A binder for the sulfurtransferase complex subunit TusB from Cycloclasticus sp. faces a mixed chemical surface. An exposed strand edge offers backbone hydrogen bonds, the helical surface beside it is largely nonpolar, and charged side chains lie around the margins. The problem is to satisfy all of these with one small fold. All structures and binding effects described here are computed rather than measured.

Target sequence: MLFIINKNSAVIGGCIAKASADDVVLLIEDAVFAVIECGESPVMRRSDNNTAAIYALSPDMQARGVREAACHKHIKFVDYTGFVELVVNHNPVRSIF

Starting binder sequence: MSEKAEKLFKQSGRFIRLALKSLKPAKIEIYEDGKIVFEGIIDEDDLEYDDEESIIDINAKYDKDGNLIMIFKKEGEDHTLTVILKPIKEN

Predicted structure:
Amino acid sequence: MLFIINKNSAVIGGCIAKASADDVVLLIEDAVFAVIECGESPVMRRSDNNTAAIYALSPDMQARGVREAACHKHIKFVDYTGFVELVVNHNPVRSIF
Amino acid sequence: MSEKAEKLFKQSGRFIRLALKSLKPAKIEIYEDGKIVFEGIIDEDDLEYDDEESIIDINAKYDKDGNLIMIFKKEGEDHTLTVILKPIKEN
């Protein structure tokens, strides 16, 4: 399942904690701020590979001045075409606002 | 289109906008429960969307002709909205 989250809120941490390794999380809009590596990031560094993949929408990052070099090392990035590929390949998709 | 369909379209608008940014130029067809309620071209920058908190389920696929079919459903409701993006080719 693909989860799409648009707010930098506790929903991100809750969704990641419940997601399985087969799930994907996509952060869009203001939620992309959560990918910045700092002490209180809700995407929390993971110590293994059995957790959901976490993507951030690059155009939303660019609009907000979020650089890829400033992100947690496990974050993946997609453009608009990558967004479409994610939603097509990870049915069903659930958007959580 | 009905009031319910218009609300769901606005609640899904951010995803329609993102898909349009990938696929433009494209023609849009909108179906409410299998019945066409809109056909035309929409500029993705003119899409309005509702920021009301909600949970929207999305199923998306390409058909054999390369059109993107997106099916939106609000959690807890039986009402669905189908949006088809048909890429426009220059002749």

The binder lays its first helix against the target and pairs its third strand with the target's Val93, Ser95 and Phe97. Each candidate is made from the baseline, the best design so far, and compared with it.

## Candidate 1: positions 21 and 62

The binder takes leucine in place of Lys21, which rests on the target's Tyr80, and methionine in place of Tyr62, which covers the target's Val84 and Val88. Under these changes, predicted affinity holds steady, and the baseline stays. Leu21 still meets Tyr80, while Met62 only grazes the valines. Leucine can probably stand in for lysine's hydrocarbon stem.

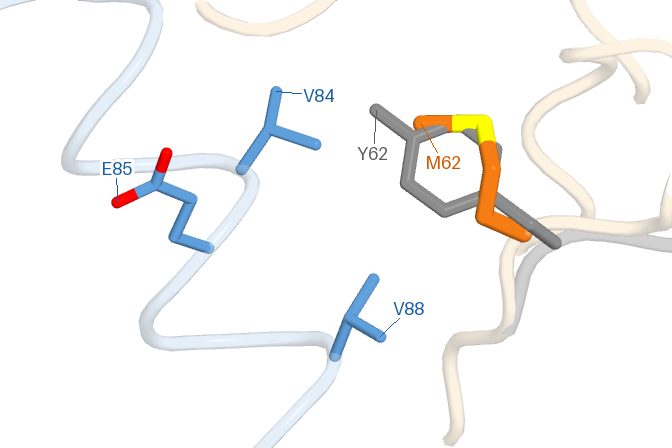
Methionine in place of Tyr62 near the target's Val84, Glu85 and Val88, with the old side chain gray, the new one orange and target residues blue. These views use one predicted model apiece and draw its polar contacts as dashes; some don't hold up in repeat predictions, and the text doesn't count them.

## Candidate 2: positions 15 and 68

Methionine goes in place of Phe15, a helix residue touching the target's Ile4, Phe83, Ser95 and Phe97, and serine in place of Leu68, which meets the target's Val84 from the fourth strand. If both are introduced, binding is predicted to weaken, so neither is kept. Met15 retains its partners except Ser95, but Ser68 has no lasting contact. The binder's Leu18 gains the target's Ile28, and its Ser22 loses a hydrogen bond to Thr81. Lost nonpolar cover on Val84 may contribute.

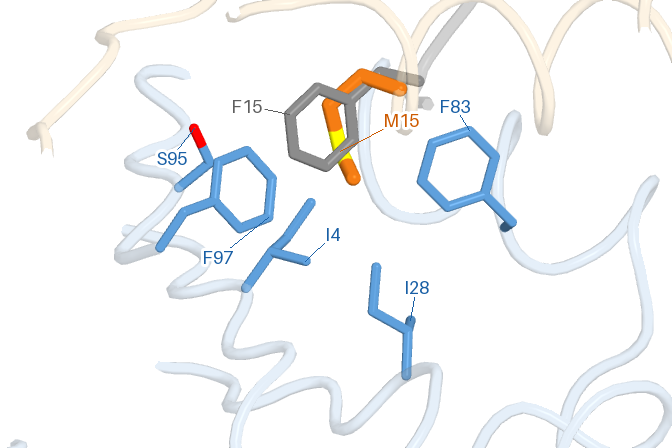
Methionine in place of Phe15, with the target's Ile4, Phe83, Ser95 and Phe97.

## Candidate 3: position 53

A binder loop receives proline in place of Glu53, which forms a salt bridge with the target's Lys7. With proline, modelled binding comes out about equal to the baseline, which stands. Pro53 merely brushes the target's Phe97, suggesting that the salt bridge is worth little.

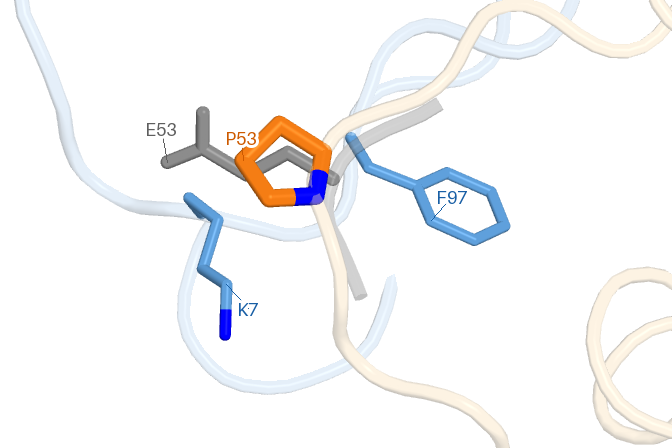
Proline in place of Glu53, with the target's Lys7 and Phe97.

## Candidate 4: positions 14 and 19

The helix takes leucine in place of Arg14 and lysine in place of Ala19. The arginine lies against the target's Phe97 and forms a salt bridge with Glu29; the alanine skims Phe83 and Val84. The pair is expected to weaken the complex greatly and is dropped. No reliable bound arrangement emerges, so contacts cannot explain the loss, though a long, charged lysine may fit poorly where alanine sat.

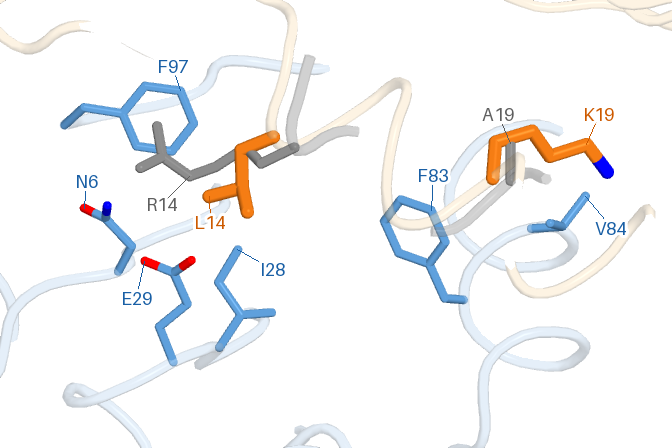
Leucine in place of Arg14 and lysine in place of Ala19, with the target's Glu29, Phe83, Val84 and Phe97.

## Candidate 5: position 54

The third strand has alanine in place of Ser54, whose backbone hydrogen-bonds to that of the target's Phe97. Under this change, computed affinity stays level, and serine remains. The bond survives, as suits an interaction that needs no hydroxyl, although the binder's Arg14 slips off Phe97.

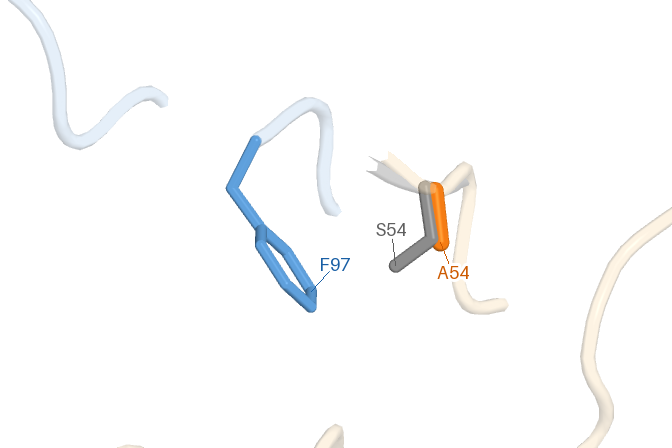
Alanine in place of Ser54, beside the target's Phe97.

## Candidate 6: positions 14 and 53

Glutamine goes in place of both Arg14 and Glu53, the binder's salt-bridge partners for Glu29 and Lys7. If these are introduced, binding should stay about the same by prediction, leaving the baseline unchanged. Both glutamines settle against the target's Phe97, and several neighboring contacts shift. Neither bridge appears essential, although new packing may offset their loss.

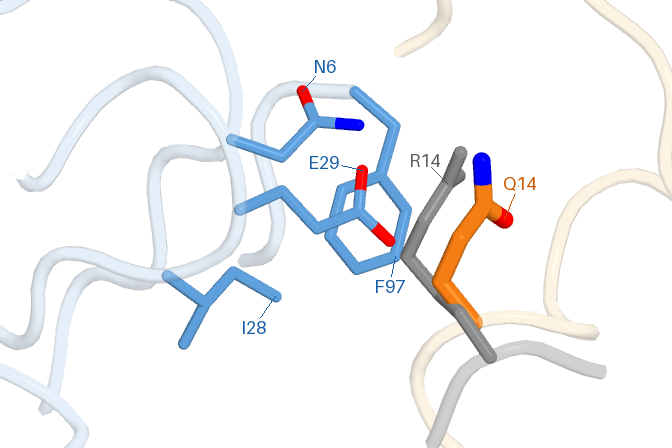
Glutamine in place of Arg14, with the target's Glu29 and Phe97.

## Candidate 7: position 15

The only change is threonine in place of Phe15, whose ring reaches the target's Ile4, Phe83, Ser95 and Phe97. With threonine, predicted binding comes out stronger, and this becomes the baseline. Thr15 touches just Phe83. The binder's Leu18 gains Ile28, while the Ser22 hydrogen bond and Glu53 salt bridge disappear. A smaller residue may let the helix seat better, but the contacts alone do not explain the gain: Leu18 also reached Ile28 in candidate 2.

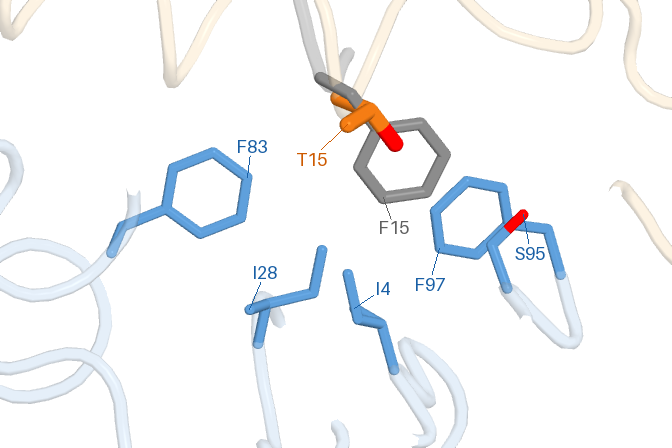
Threonine in place of Phe15, with the target's Ile4, Ile28, Phe83 and Phe97.

## Candidate 8: positions 14 and 58

The binder takes asparagine in place of Arg14, the partner of Glu29, and phenylalanine in place of Ile58, which meets the target's Val93 through both backbone and side chain. These changes are expected to weaken the complex and are discarded. Asn14 hydrogen-bonds to Glu29, and Phe58 keeps Val93 while reaching Ile4 and Val87. Despite the added contacts, the ring may crowd the strand pairing, or the lost charge may matter.

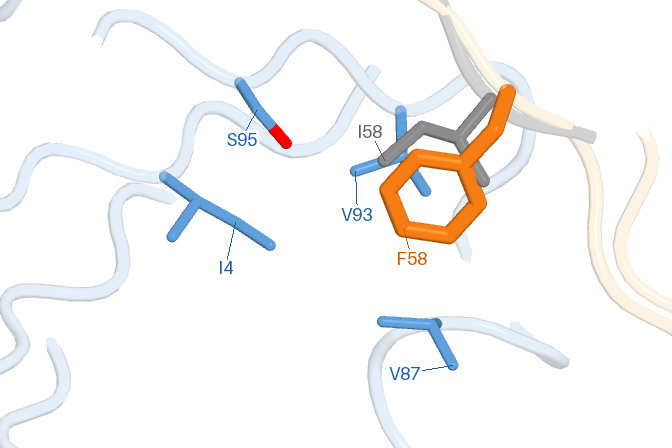
Phenylalanine in place of Ile58, with the target's Ile4, Val87 and Val93.

## Candidate 9: positions 14 and 68

Isoleucine goes in place of Arg14, which touches Glu29 and Phe97, and proline in place of Leu68, which touches Val84. Under this pair, modelled affinity falls, so the baseline stays. Both keep those neighbors, but the salt bridge is gone and the binder's Tyr62 leaves Val84, even as Ser22 and Leu23 gain contacts. Proline lacks a backbone NH and may distort the fourth strand, though its effect is not isolated.

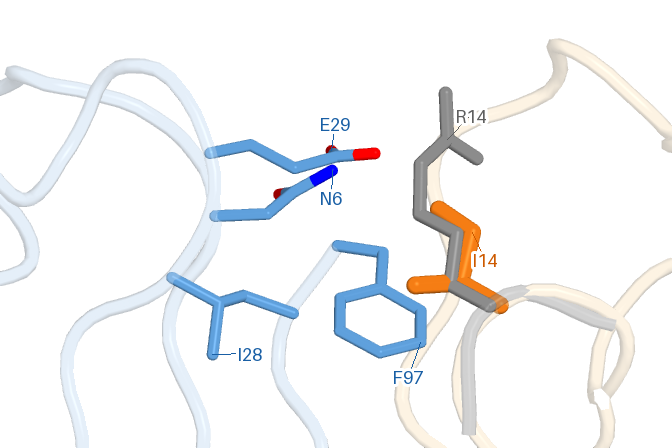
Isoleucine in place of Arg14, with the target's Glu29 and Phe97.

## Candidate 10: positions 19 and 55

This candidate has serine in place of Ala19, at the fringe of the helix contact, and tryptophan in place of Ile55, which leans on the target's Arg94. If both are introduced, binding is predicted to weaken sharply, and neither is retained. The complex cannot be modelled with confidence, leaving the cause open. Position 19 also changed in candidate 4, which casts suspicion on it without clearing the bulky tryptophan.

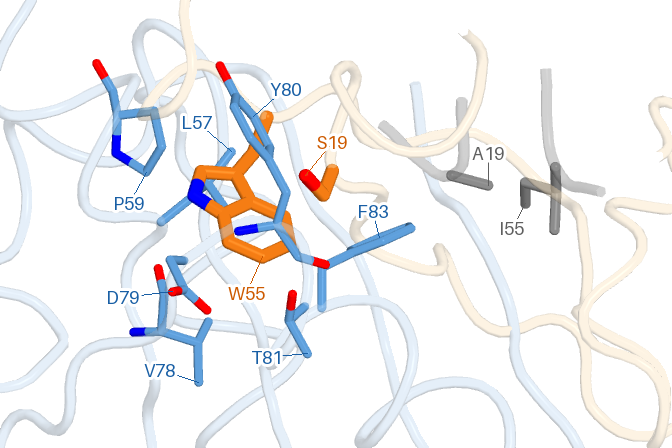
Tryptophan in place of Ile55 and serine in place of Ala19, overlaid on the earlier design's pose, with the target's Leu57, Tyr80, Thr81 and Phe83.

## Candidate 11: positions 58 and 75

The binder receives threonine in place of Ile58, opposite Val93, and histidine in place of Glu75, a loop residue forming a salt bridge with Arg94. With these changes, computed binding comes out stronger, and both enter the baseline. Thr58 preserves the backbone bond and packing on Val93; His75 lies against Arg94 and hydrogen-bonds to it. The binder's Asp57 already offers that arginine a charge partner, so a ring may serve better than another carboxylate. Either change could carry the gain.

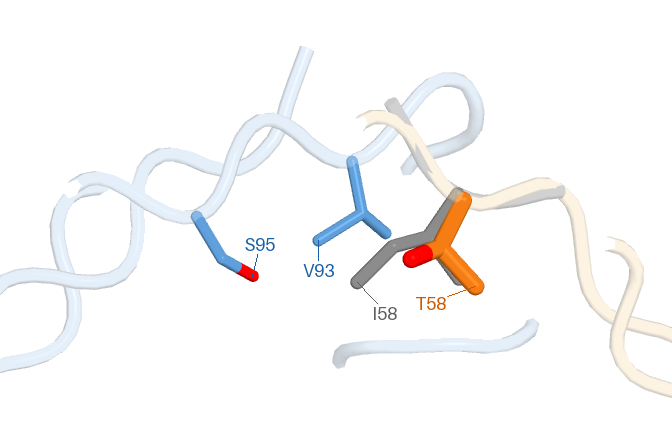
Threonine in place of Ile58, with the target's Val93 and Ser95.

## Candidate 12: position 47

Isoleucine goes in place of Leu47, a binder loop residue with no persistent target contact. This is expected to leave the complex about as stable, and leucine stays. Ile47 is likewise out of contact, which probably explains the indifference, although Leu18 loses Ile28.

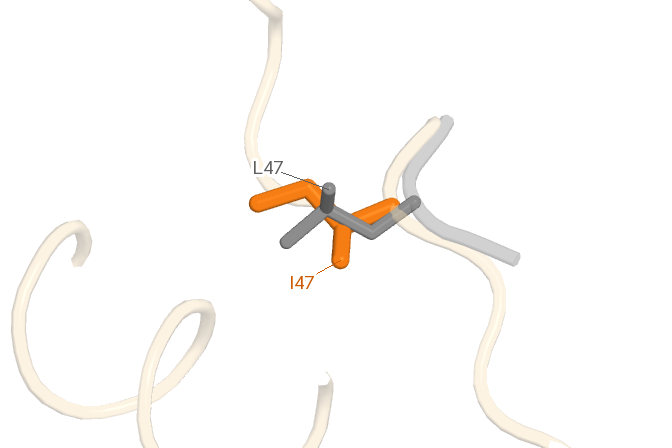
Isoleucine in place of Leu47, with no target residue close enough to draw.

## Candidate 13: positions 59 and 75

The changes are isoleucine in place of Asn59, which grazes the target's Asn91 and Pro92, and glutamine in place of His75, the partner of Arg94. Under them, predicted affinity holds steady, and the baseline stands. Ile59 hardly reaches Asn91, Gln75 only brushes Arg94, and Thr58 loses its packing on Val93. Histidine's contacts therefore seem dispensable, unless isoleucine compensates.

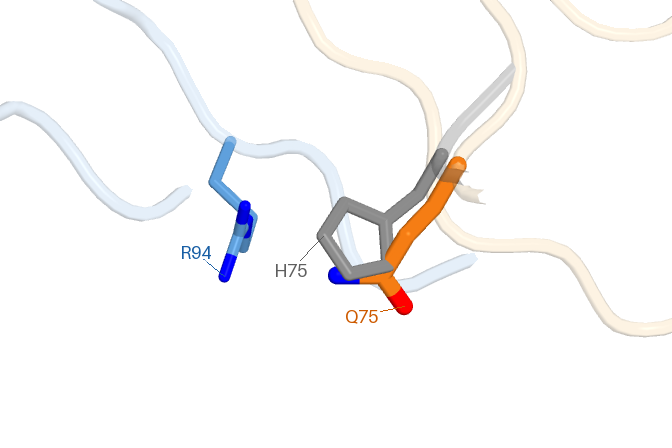
Glutamine in place of His75, beside the target's Arg94.

## Candidate 14: positions 53 and 58

Aspartate goes in place of Glu53, now only loosely near Lys7 and Phe97, and valine in place of Thr58, opposite Val93. If these are introduced, modelled binding weakens, so both are set aside. Asp53 restores the Lys7 salt bridge, and Val58 keeps threonine's contacts, so no lost contact explains the result. Since valine resembles threonine in shape and position 53 has been tolerant, the hydroxyl may matter, perhaps because the target's Ser95 is nearby.

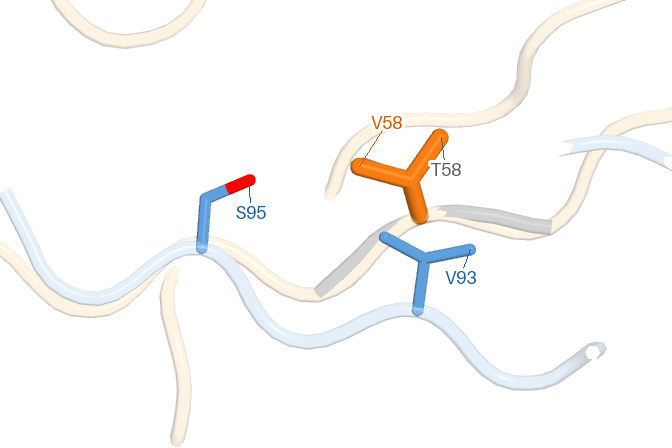
Valine in place of Thr58, with the target's Val93 and Ser95.

## Candidate 15: positions 51 and 59

The binder takes proline in place of Asp51, a loop residue just within reach of Lys7, and histidine in place of Asn59, which skims Asn91 and Pro92. With this pair, predicted binding comes out stronger, and both are carried forward. His59 rests against Asn91 and Pro92. Pro51 makes no steady contact, but nearby Glu53 now lies against Lys7 and Phe97. The histidine ring may cover the target's loop better while proline stiffens the binder's; their shares cannot be separated.

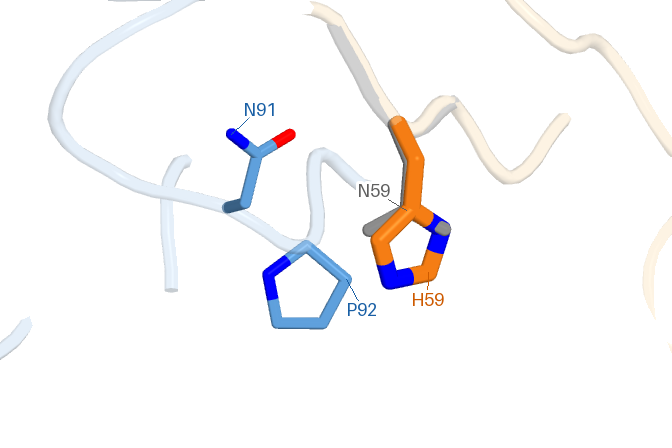
Histidine in place of Asn59, with the target's Asn91 and Pro92.

## Candidate 16: position 53

Proline again goes in place of Glu53, this time with the glutamate resting on Lys7 and Phe97. The change is expected to leave binding essentially unchanged and is not adopted. Pro53 only grazes Phe97, implying that glutamate's new packing contributes little.

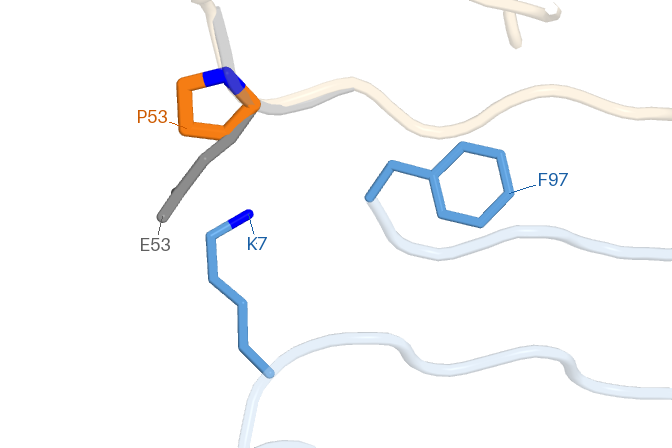
Proline in place of Glu53 in the updated baseline, with the target's Lys7 and Phe97.

## What the target asks of a binder

The best design is candidate 15, carrying Thr15, Pro51, Thr58, His59 and His75. It is predicted to bind far better than the start, through a confidently modelled interface.

Final binder sequence: MSEKAEKLFKQSGRTIRLALKSLKPAKIEIYEDGKIVFEGIIDEDDLEYDPEESIIDTHAKYDKDGNLIMIFKKHGEDHTLTVILKPIKEN

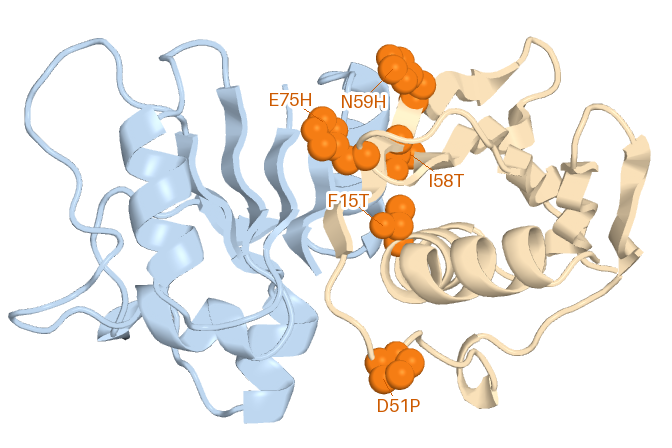
The final complex, with the target pale blue, the binder pale orange and side chains that differ from the start as orange spheres.

The predictions favor a binder whose backbone at positions 54, 56 and 58 pairs with the target's Phe97, Ser95 and Val93, continuing with a bond from Ala60 to Asn91. Beside this strand, the binder's Leu18 covers Ile28, Leu57, Tyr80 and Phe83, while Tyr62 and Leu68 cover Val84. The binder's Ile55, Asp57 and His75 surround Arg94, and Arg14 pairs with Glu29, although glutamine at 14 is tolerated alongside Gln53.

The clearest preference is for small threonine over phenylalanine at binder position 15. Threonine at 58 and histidine at 59 are also favored, on evidence from paired changes. Positions 47, 53 and 54 appear permissive, and a salt bridge to Lys7 brings no evident benefit. The predictions discourage replacing Ala19, putting tryptophan at 55, phenylalanine or valine at 58, serine or proline at 68, and leucine, isoleucine or asparagine at 14, though each was tested only alongside another change.